The starting design is an antibody Fv of 228 residues, directed at a NifB/NifX family molybdenum-iron cluster-binding protein from an unclassified Desulfuromonas. The target sequence may be just one domain of that protein. All structures and binding changes here come from computational modelling, and none has been measured.

Target sequence: MRIAVASKSGTEVDQHFGHAEKFHIYEIGESCASPAKISEVPVVKFCSADPDHVFSHSRMAGILAALDGCALMVTAQIGDYPRQELEKAGIRHVSASGPIEEAICSALHAGNHCHCRSSGCSS

Starting design: VH: QVQLQESGPGLVKPSETLSLTCSVSGAPYDVYYWIWIRQPAGKGLEWIGRFLYDGTTNYNPSLRSRVTMSVDTSKNQFSLKLTSVTAADTAVYYCARKDFGGGGSPFKLYWGQGTLVTVSS VL: DIQMTQSPATLSASVGDRVSITCRASQSIFIMLAWYQQKPGKAPKLLIYKASFLASGVPSRFSGSGSGSEFTLTISSLQPDDFAIYYCQQQNKYPYTFGQGTKVEIK

Residues are numbered sequentially along each chain. The heavy chain sits against a target helix, with its Val31 on target Ala61 and Gly62 and its Phe100 across target Ala61, Leu64, Ala65 and the loop residue Asp68. That aspartate also takes a hydrogen bond from heavy-chain Tyr33 and forms a salt bridge with heavy-chain Lys98. Heavy-chain Pro106 rests on target Lys88 and Ala89.

The light chain covers the neighbouring surface. Its Tyr49 hydrogen-bonds to the target backbone at Lys88, its Lys50 at Cys70, Ala89 and Gly90, its Ser28 at Glu30, and its Asn92 at Met1. Light-chain Phe30, Ile31, Met32 and Phe53 supply nonpolar packing around these bonds.

## Heavy-chain Tyr53Lys

When heavy-chain Tyr53Lys is applied, predicted binding weakens sharply. In the parent, this CDR-H2 tyrosine only grazes target Gly62 and Ala65. The mutant cannot be placed on the target reliably, so its contacts are unknown. A charged lysine may suit this small, nonpolar patch less well than a ring, though such light contact hardly explains so large a loss. Tyrosine stays.

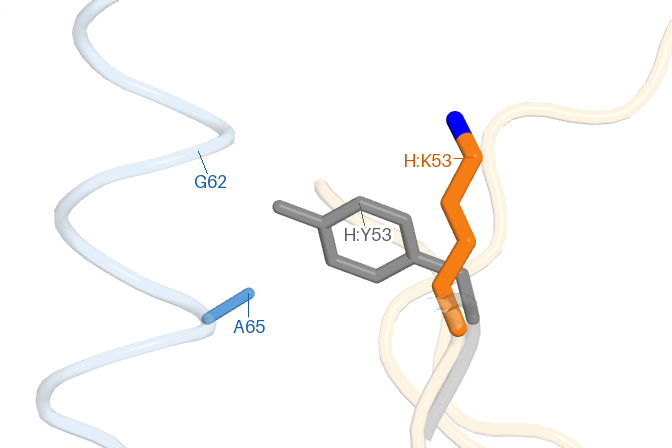
Heavy-chain Tyr53Lys is laid onto the parent's pose, with the old side chain in gray, the new one in orange, and target Gly62 and Ala65 in blue. The close-ups each come from a single predicted structure, whose polar contacts are dashed; the discussion ignores those that don't recur across predictions.

## Light-chain Asn92Asp

Owing to light-chain Asn92Asp, the modelled complex strengthens. The CDR-L3 aspartate keeps the asparagine's hydrogen bond to the backbone of target Met1 and adds a backbone hydrogen bond with target Arg2. Next door, light-chain Lys93 gains a salt bridge to target Glu27. Aspartate has nearly the shape of asparagine, and its negative charge plausibly suits the neighbourhood of an arginine. This mutant becomes the parent.

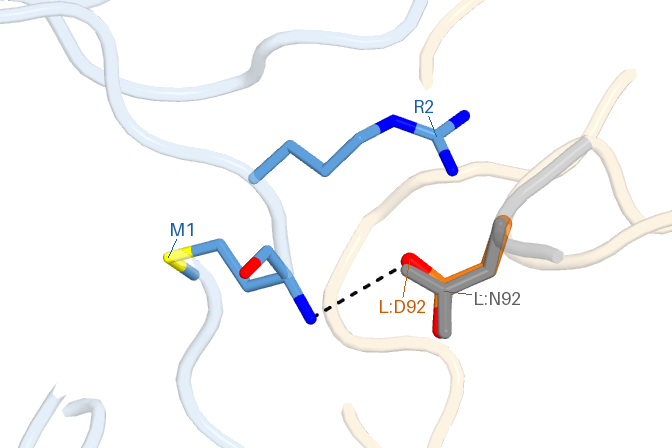
Light-chain Asn92Asp is shown beside target Met1 and Arg2.

## Heavy-chain Leu52Asn

The heavy-chain Leu52Asn mutant is predicted to gain affinity. Neither residue at this CDR-H2 position makes lasting contact with the target. Elsewhere, heavy-chain Arg50 gains a salt bridge to target Asp68, and heavy-chain Val31 settles back against target Gly62. The benefit is therefore probably indirect, perhaps a shift in the loop that brings the arginine to the carboxylate. The mutation is carried forward.

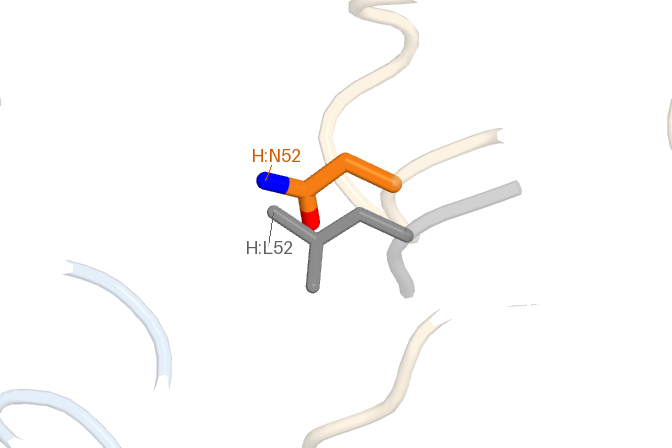
Heavy-chain Leu52Asn is shown with no target residue near enough to draw.

## Heavy-chain Tyr29Leu

With heavy-chain Tyr29Leu applied, the hold on the target is expected to weaken greatly. The tyrosine has no stable contact with the target, and the mutant yields no trustworthy pose, so contacts do not explain the loss. The ring may support the shape of CDR-H1 in a way that the smaller leucine cannot. The parent is retained.

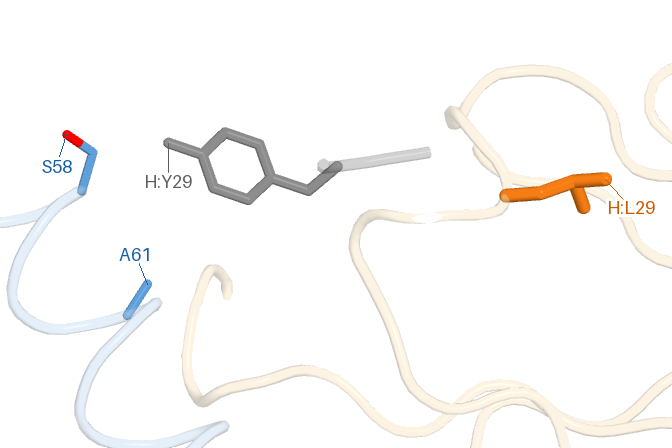
Heavy-chain Tyr29Leu is overlaid on the parent's pose, with target Ser58 and Ala61.

## Heavy-chain Val31Thr, light-chain Ser28Thr/Phe30Val

Owing to heavy-chain Val31Thr and light-chain Ser28Thr/Phe30Val together, the complex is predicted to weaken. Heavy-chain Val31 sits against target Gly62, whereas the more polar threonine only skims target Ala61, Gly62 and Ala65. Light-chain Phe30 spans target Met1 and His113 in the parent, but valine reaches only Met1.

In return, light-chain Thr28 presses on target Glu30 more closely than the serine does, and heavy-chain Tyr53 gains packing on target Ala65. The lost hydrophobic contact may outweigh these gains, but no single mutation can be blamed. None is kept.

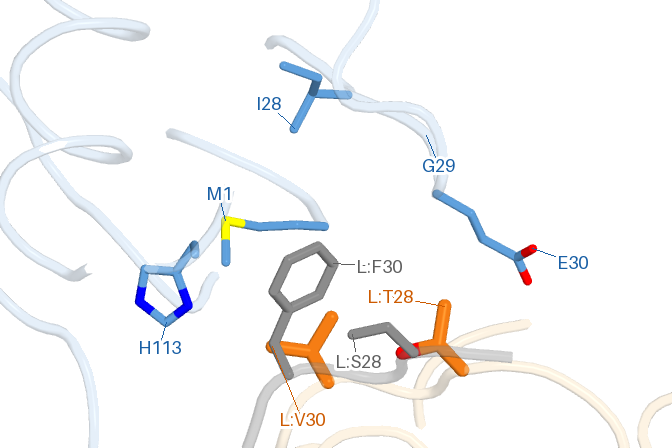
Light-chain Ser28Thr/Phe30Val is shown with target Met1, Ile28, Gly29, Glu30 and His113.

## Heavy-chain Trp34Leu

The heavy-chain Trp34Leu mutant roughly keeps its computed affinity. Neither tryptophan nor leucine engages the target consistently from this CDR-H1 position, which fits the lack of effect. Whether the domain would fold as well without the large ring is a separate question. The parent keeps tryptophan.

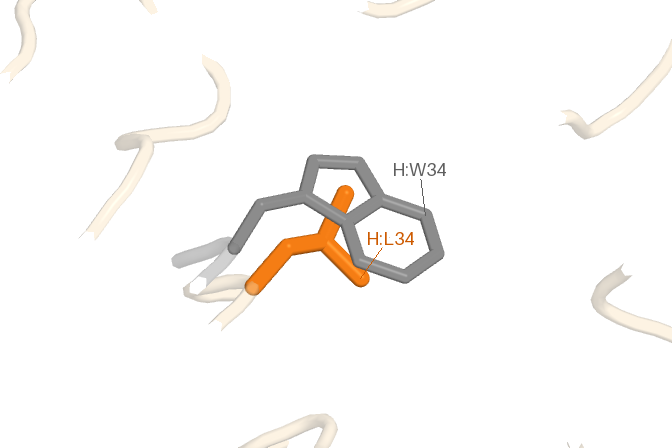
Heavy-chain Trp34Leu appears with no target residue in drawing range.

## Light-chain Ile31Thr

When light-chain Ile31Thr is applied, predicted binding persists about unchanged. In the parent, this CDR-L1 isoleucine only brushes target Gly90, and threonine is just as loosely placed against target Ala71 and His113. There seems to be little hydrophobic contact to lose, and the new hydroxyl finds no bonding partner on the target. The mutant does not replace the parent.

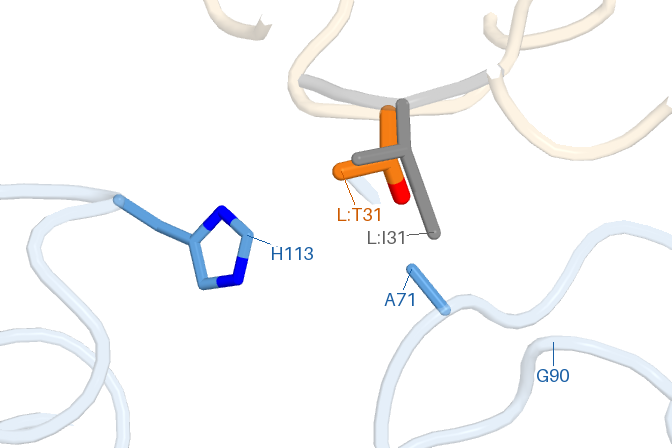
Light-chain Ile31Thr is shown with target Ala71, Gly90 and His113.

## Heavy-chain Tyr33Ile/Gly102Thr, light-chain Ile31Thr

Owing to heavy-chain Tyr33Ile/Gly102Thr combined with light-chain Ile31Thr, the modelled complex grows stronger. Heavy-chain Tyr33 hydrogen-bonds to the backbone of target Ala65 and leans on Asp68. Isoleucine gives up that bond but packs against both residues. Neither new threonine holds a contact with the target.

Elsewhere, heavy-chain Arg50 closes in on target Asp68, heavy-chain Tyr53 packs against target Ala65, and light-chain Tyr94 gains a hydrogen bond to target Arg2, while heavy-chain Val31 loses its packing on target Gly62. The compact isoleucine may let the helix seat more closely. However, only the light-chain mutation has been tried alone, with no clear effect, so the credit belongs to the set. All three enter the parent.

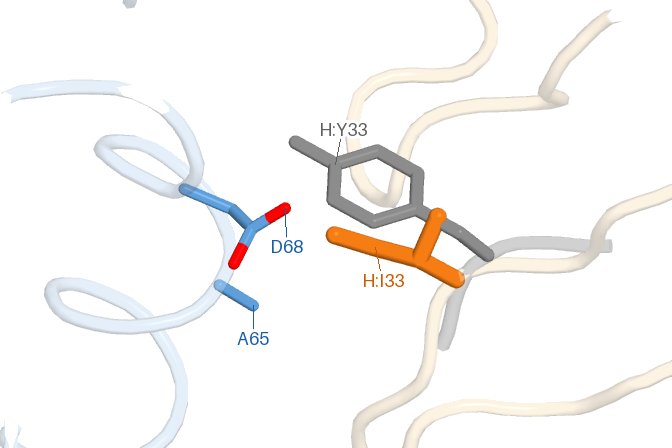
Heavy-chain Tyr33Ile is shown against target Ala65 and Asp68.

## Heavy-chain Gly104Ala

The heavy-chain Gly104Ala mutant is expected to keep about the same affinity. Glycine and alanine at this CDR-H3 position both make only glancing contact with target Lys88, so the added methyl group apparently has room but little to do. Heavy-chain Val31 recovers its packing on target Gly62 without evident benefit. Glycine stays.

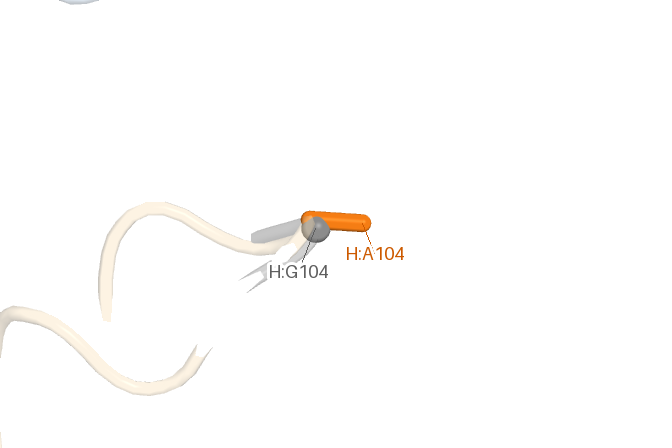
Heavy-chain Gly104Ala is shown without target residues, none being close enough to draw.

## Light-chain Ser28Lys

With light-chain Ser28Lys applied, modelled binding remains much as it is. Lysine preserves the serine's packing and backbone hydrogen bond with target Glu30, and adds a hydrogen bond to the backbone of target His113. It forms no salt bridge with the glutamate. The new bond may merely repay the cost of ordering a long, flexible side chain. The mutation is not adopted.

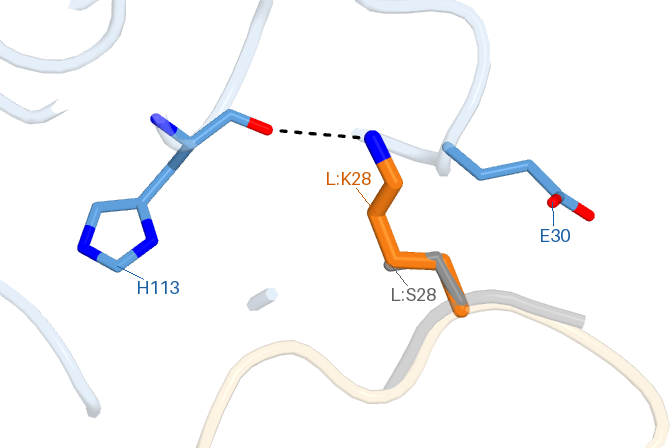
Light-chain Ser28Lys is shown with target Glu30 and His113.

## Heavy-chain Gly104Ser

After heavy-chain Gly104Ser, the complex is predicted to hold together about as before. Serine, like glycine, just grazes target Lys88, and its hydroxyl makes no bond to the target. Together with the alanine result, this suggests that small side chains are tolerated here but add little. The parent is unchanged.

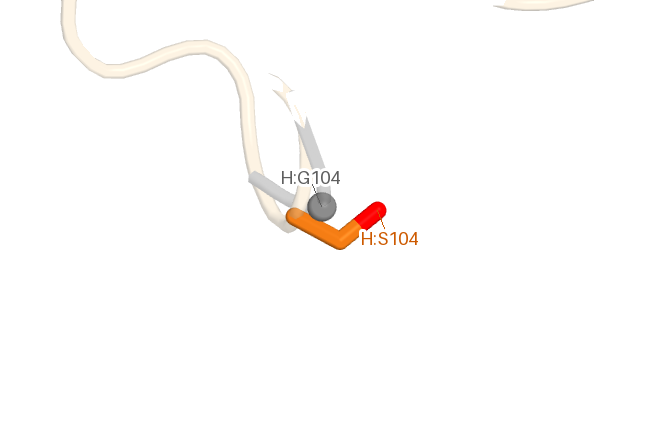
Heavy-chain Gly104Ser is shown with the target too distant to draw.

## Light-chain Met32Tyr

The light-chain Met32Tyr mutant suffers a large loss of predicted affinity. The CDR-L1 methionine lies against target Gly69 and Ala71. Tyrosine keeps those contacts, extends to target Met1 and Arg2, and hydrogen-bonds to the backbone of target Arg2 and Gly69. Heavy-chain Val31 also gains packing on target Gly62, and light-chain Phe30 on target Gly29.

However, packing is lost between heavy-chain Ile33 and target Ala65, heavy-chain Arg50 and target Asp68, and light-chain Lys50 and target Gly90. The rigid ring probably shifts the target where flexible methionine yields to it, so a richer local fit comes at the expense of the wider interface. Methionine is retained.

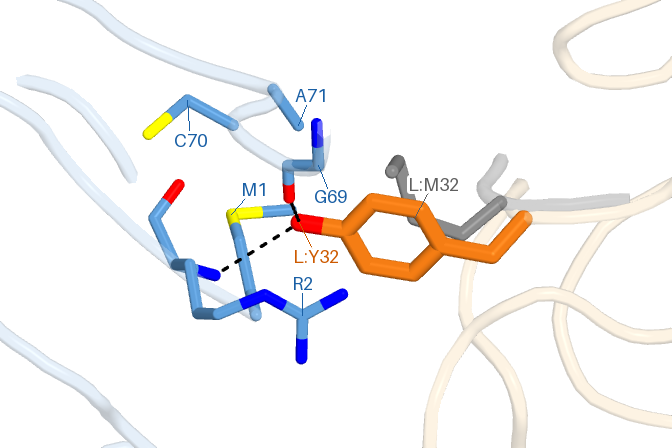
Light-chain Met32Tyr is shown among target Met1, Arg2, Gly69, Cys70 and Ala71.

## Light-chain Gln91Met

When light-chain Gln91Met is applied, binding is expected to stay about level. The CDR-L3 glutamine has a backbone hydrogen bond with target Arg2, while methionine only lightly touches target Arg2 and Gly69. The bond may be dispensable because light-chain Asp92, Tyr94 and Tyr96 also engage that arginine in the parent. Glutamine stays.

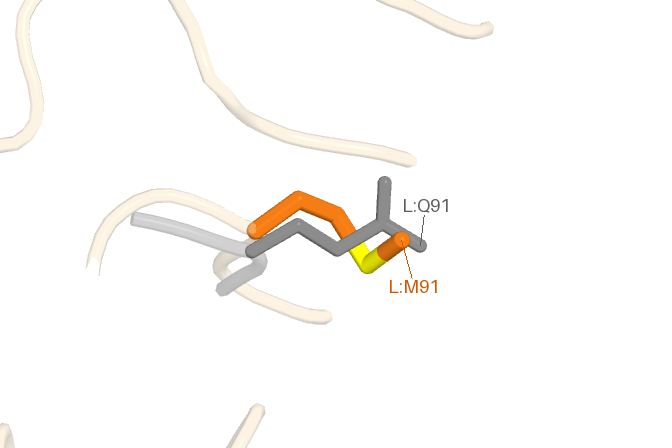
Light-chain Gln91Met is shown with no target residue close enough to include.

## Heavy-chain Tyr53Phe/Asp54Ser/Phe100Leu

Owing to heavy-chain Tyr53Phe/Asp54Ser/Phe100Leu, the modelled complex weakens greatly. Heavy-chain Phe53 still rests on target Ala65, while heavy-chain Ser54 loses the aspartate's faint contact with target Val41 and Pro42. Heavy-chain Leu100 keeps target Leu64 and Ala65 but, unlike phenylalanine, does not reach Ala61 or Asp68.

Heavy-chain Ile33 also loses its packing on target Ala65, as do heavy-chain Arg50 and Lys98 on target Asp68. Removing the broad CDR-H3 ring plausibly loosens this whole cluster, although its effect cannot be separated from those of the other two mutations. The set is dropped.

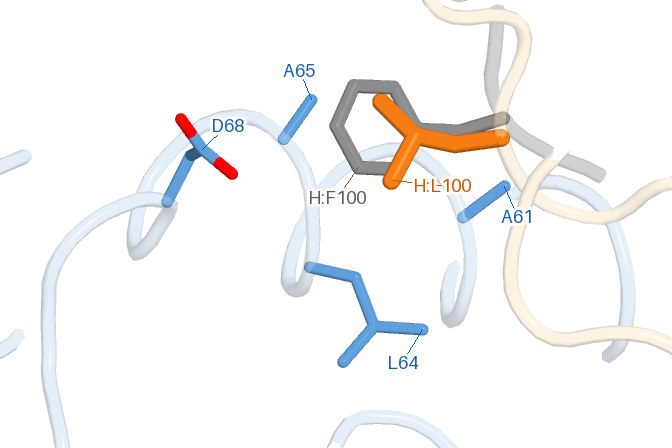
Heavy-chain Phe100Leu is shown against target Ala61, Leu64, Ala65 and Asp68.

## The resulting design

The best design carries heavy-chain Tyr33Ile/Leu52Asn/Gly102Thr and light-chain Ile31Thr/Asn92Asp. Its interface is modelled with confidence, and its predicted binding is far better than that of the starting design.

Final design: VH: QVQLQESGPGLVKPSETLSLTCSVSGAPYDVYIWIWIRQPAGKGLEWIGRFNYDGTTNYNPSLRSRVTMSVDTSKNQFSLKLTSVTAADTAVYYCARKDFGTGGSPFKLYWGQGTLVTVSS VL: DIQMTQSPATLSASVGDRVSITCRASQSIFTMLAWYQQKPGKAPKLLIYKASFLASGVPSRFSGSGSGSEFTLTISSLQPDDFAIYYCQQQDKYPYTFGQGTKVEIK

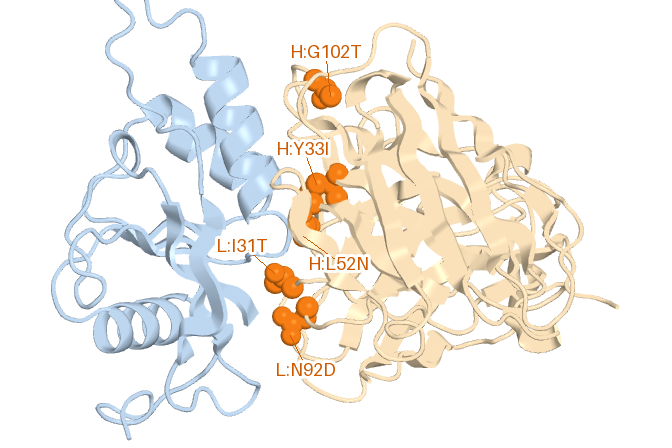
The whole final complex is shown with the target in pale blue, the binder in pale orange, and the side chains that differ from the start as orange spheres.

## What the predictions favor

Along the target helix from Ala61 to Ala65, the predictions favor nonpolar cover, supplied by aromatic heavy-chain Phe100 and Tyr53 and by branched heavy-chain Val31 and Ile33. Target Asp68 is well served by positive partners, heavy-chain Arg50 and Lys98, with asparagine at heavy-chain position 52 apparently helping indirectly.

At target Met1 and Arg2, they favor an acidic light-chain Asp92, supported by hydrogen bonds from light-chain Tyr94 and Tyr96. The target stretch from Lys88 to Gly90 takes backbone hydrogen bonds from light-chain Tyr49 and Lys50, and packing from light-chain Phe53 and heavy-chain Pro106, though no mutant tests those positions. Against target Gly69 and Ala71, flexible light-chain Met32 is much preferred to a bulky tyrosine.

The predictions also argue against lysine at heavy-chain position 53 and leucine at heavy-chain position 29, even though the tyrosine at the latter has no steady hold on the target. Shrinking heavy-chain Phe100 or light-chain Phe30 looks risky, on the evidence of combined mutations only. The single substitutions tried at heavy-chain positions 34 and 104 and light-chain positions 28, 31 and 91 are tolerated but bring no predicted gain. A new contact appears worth having only if the packing around target Ala65 and Asp68 survives it.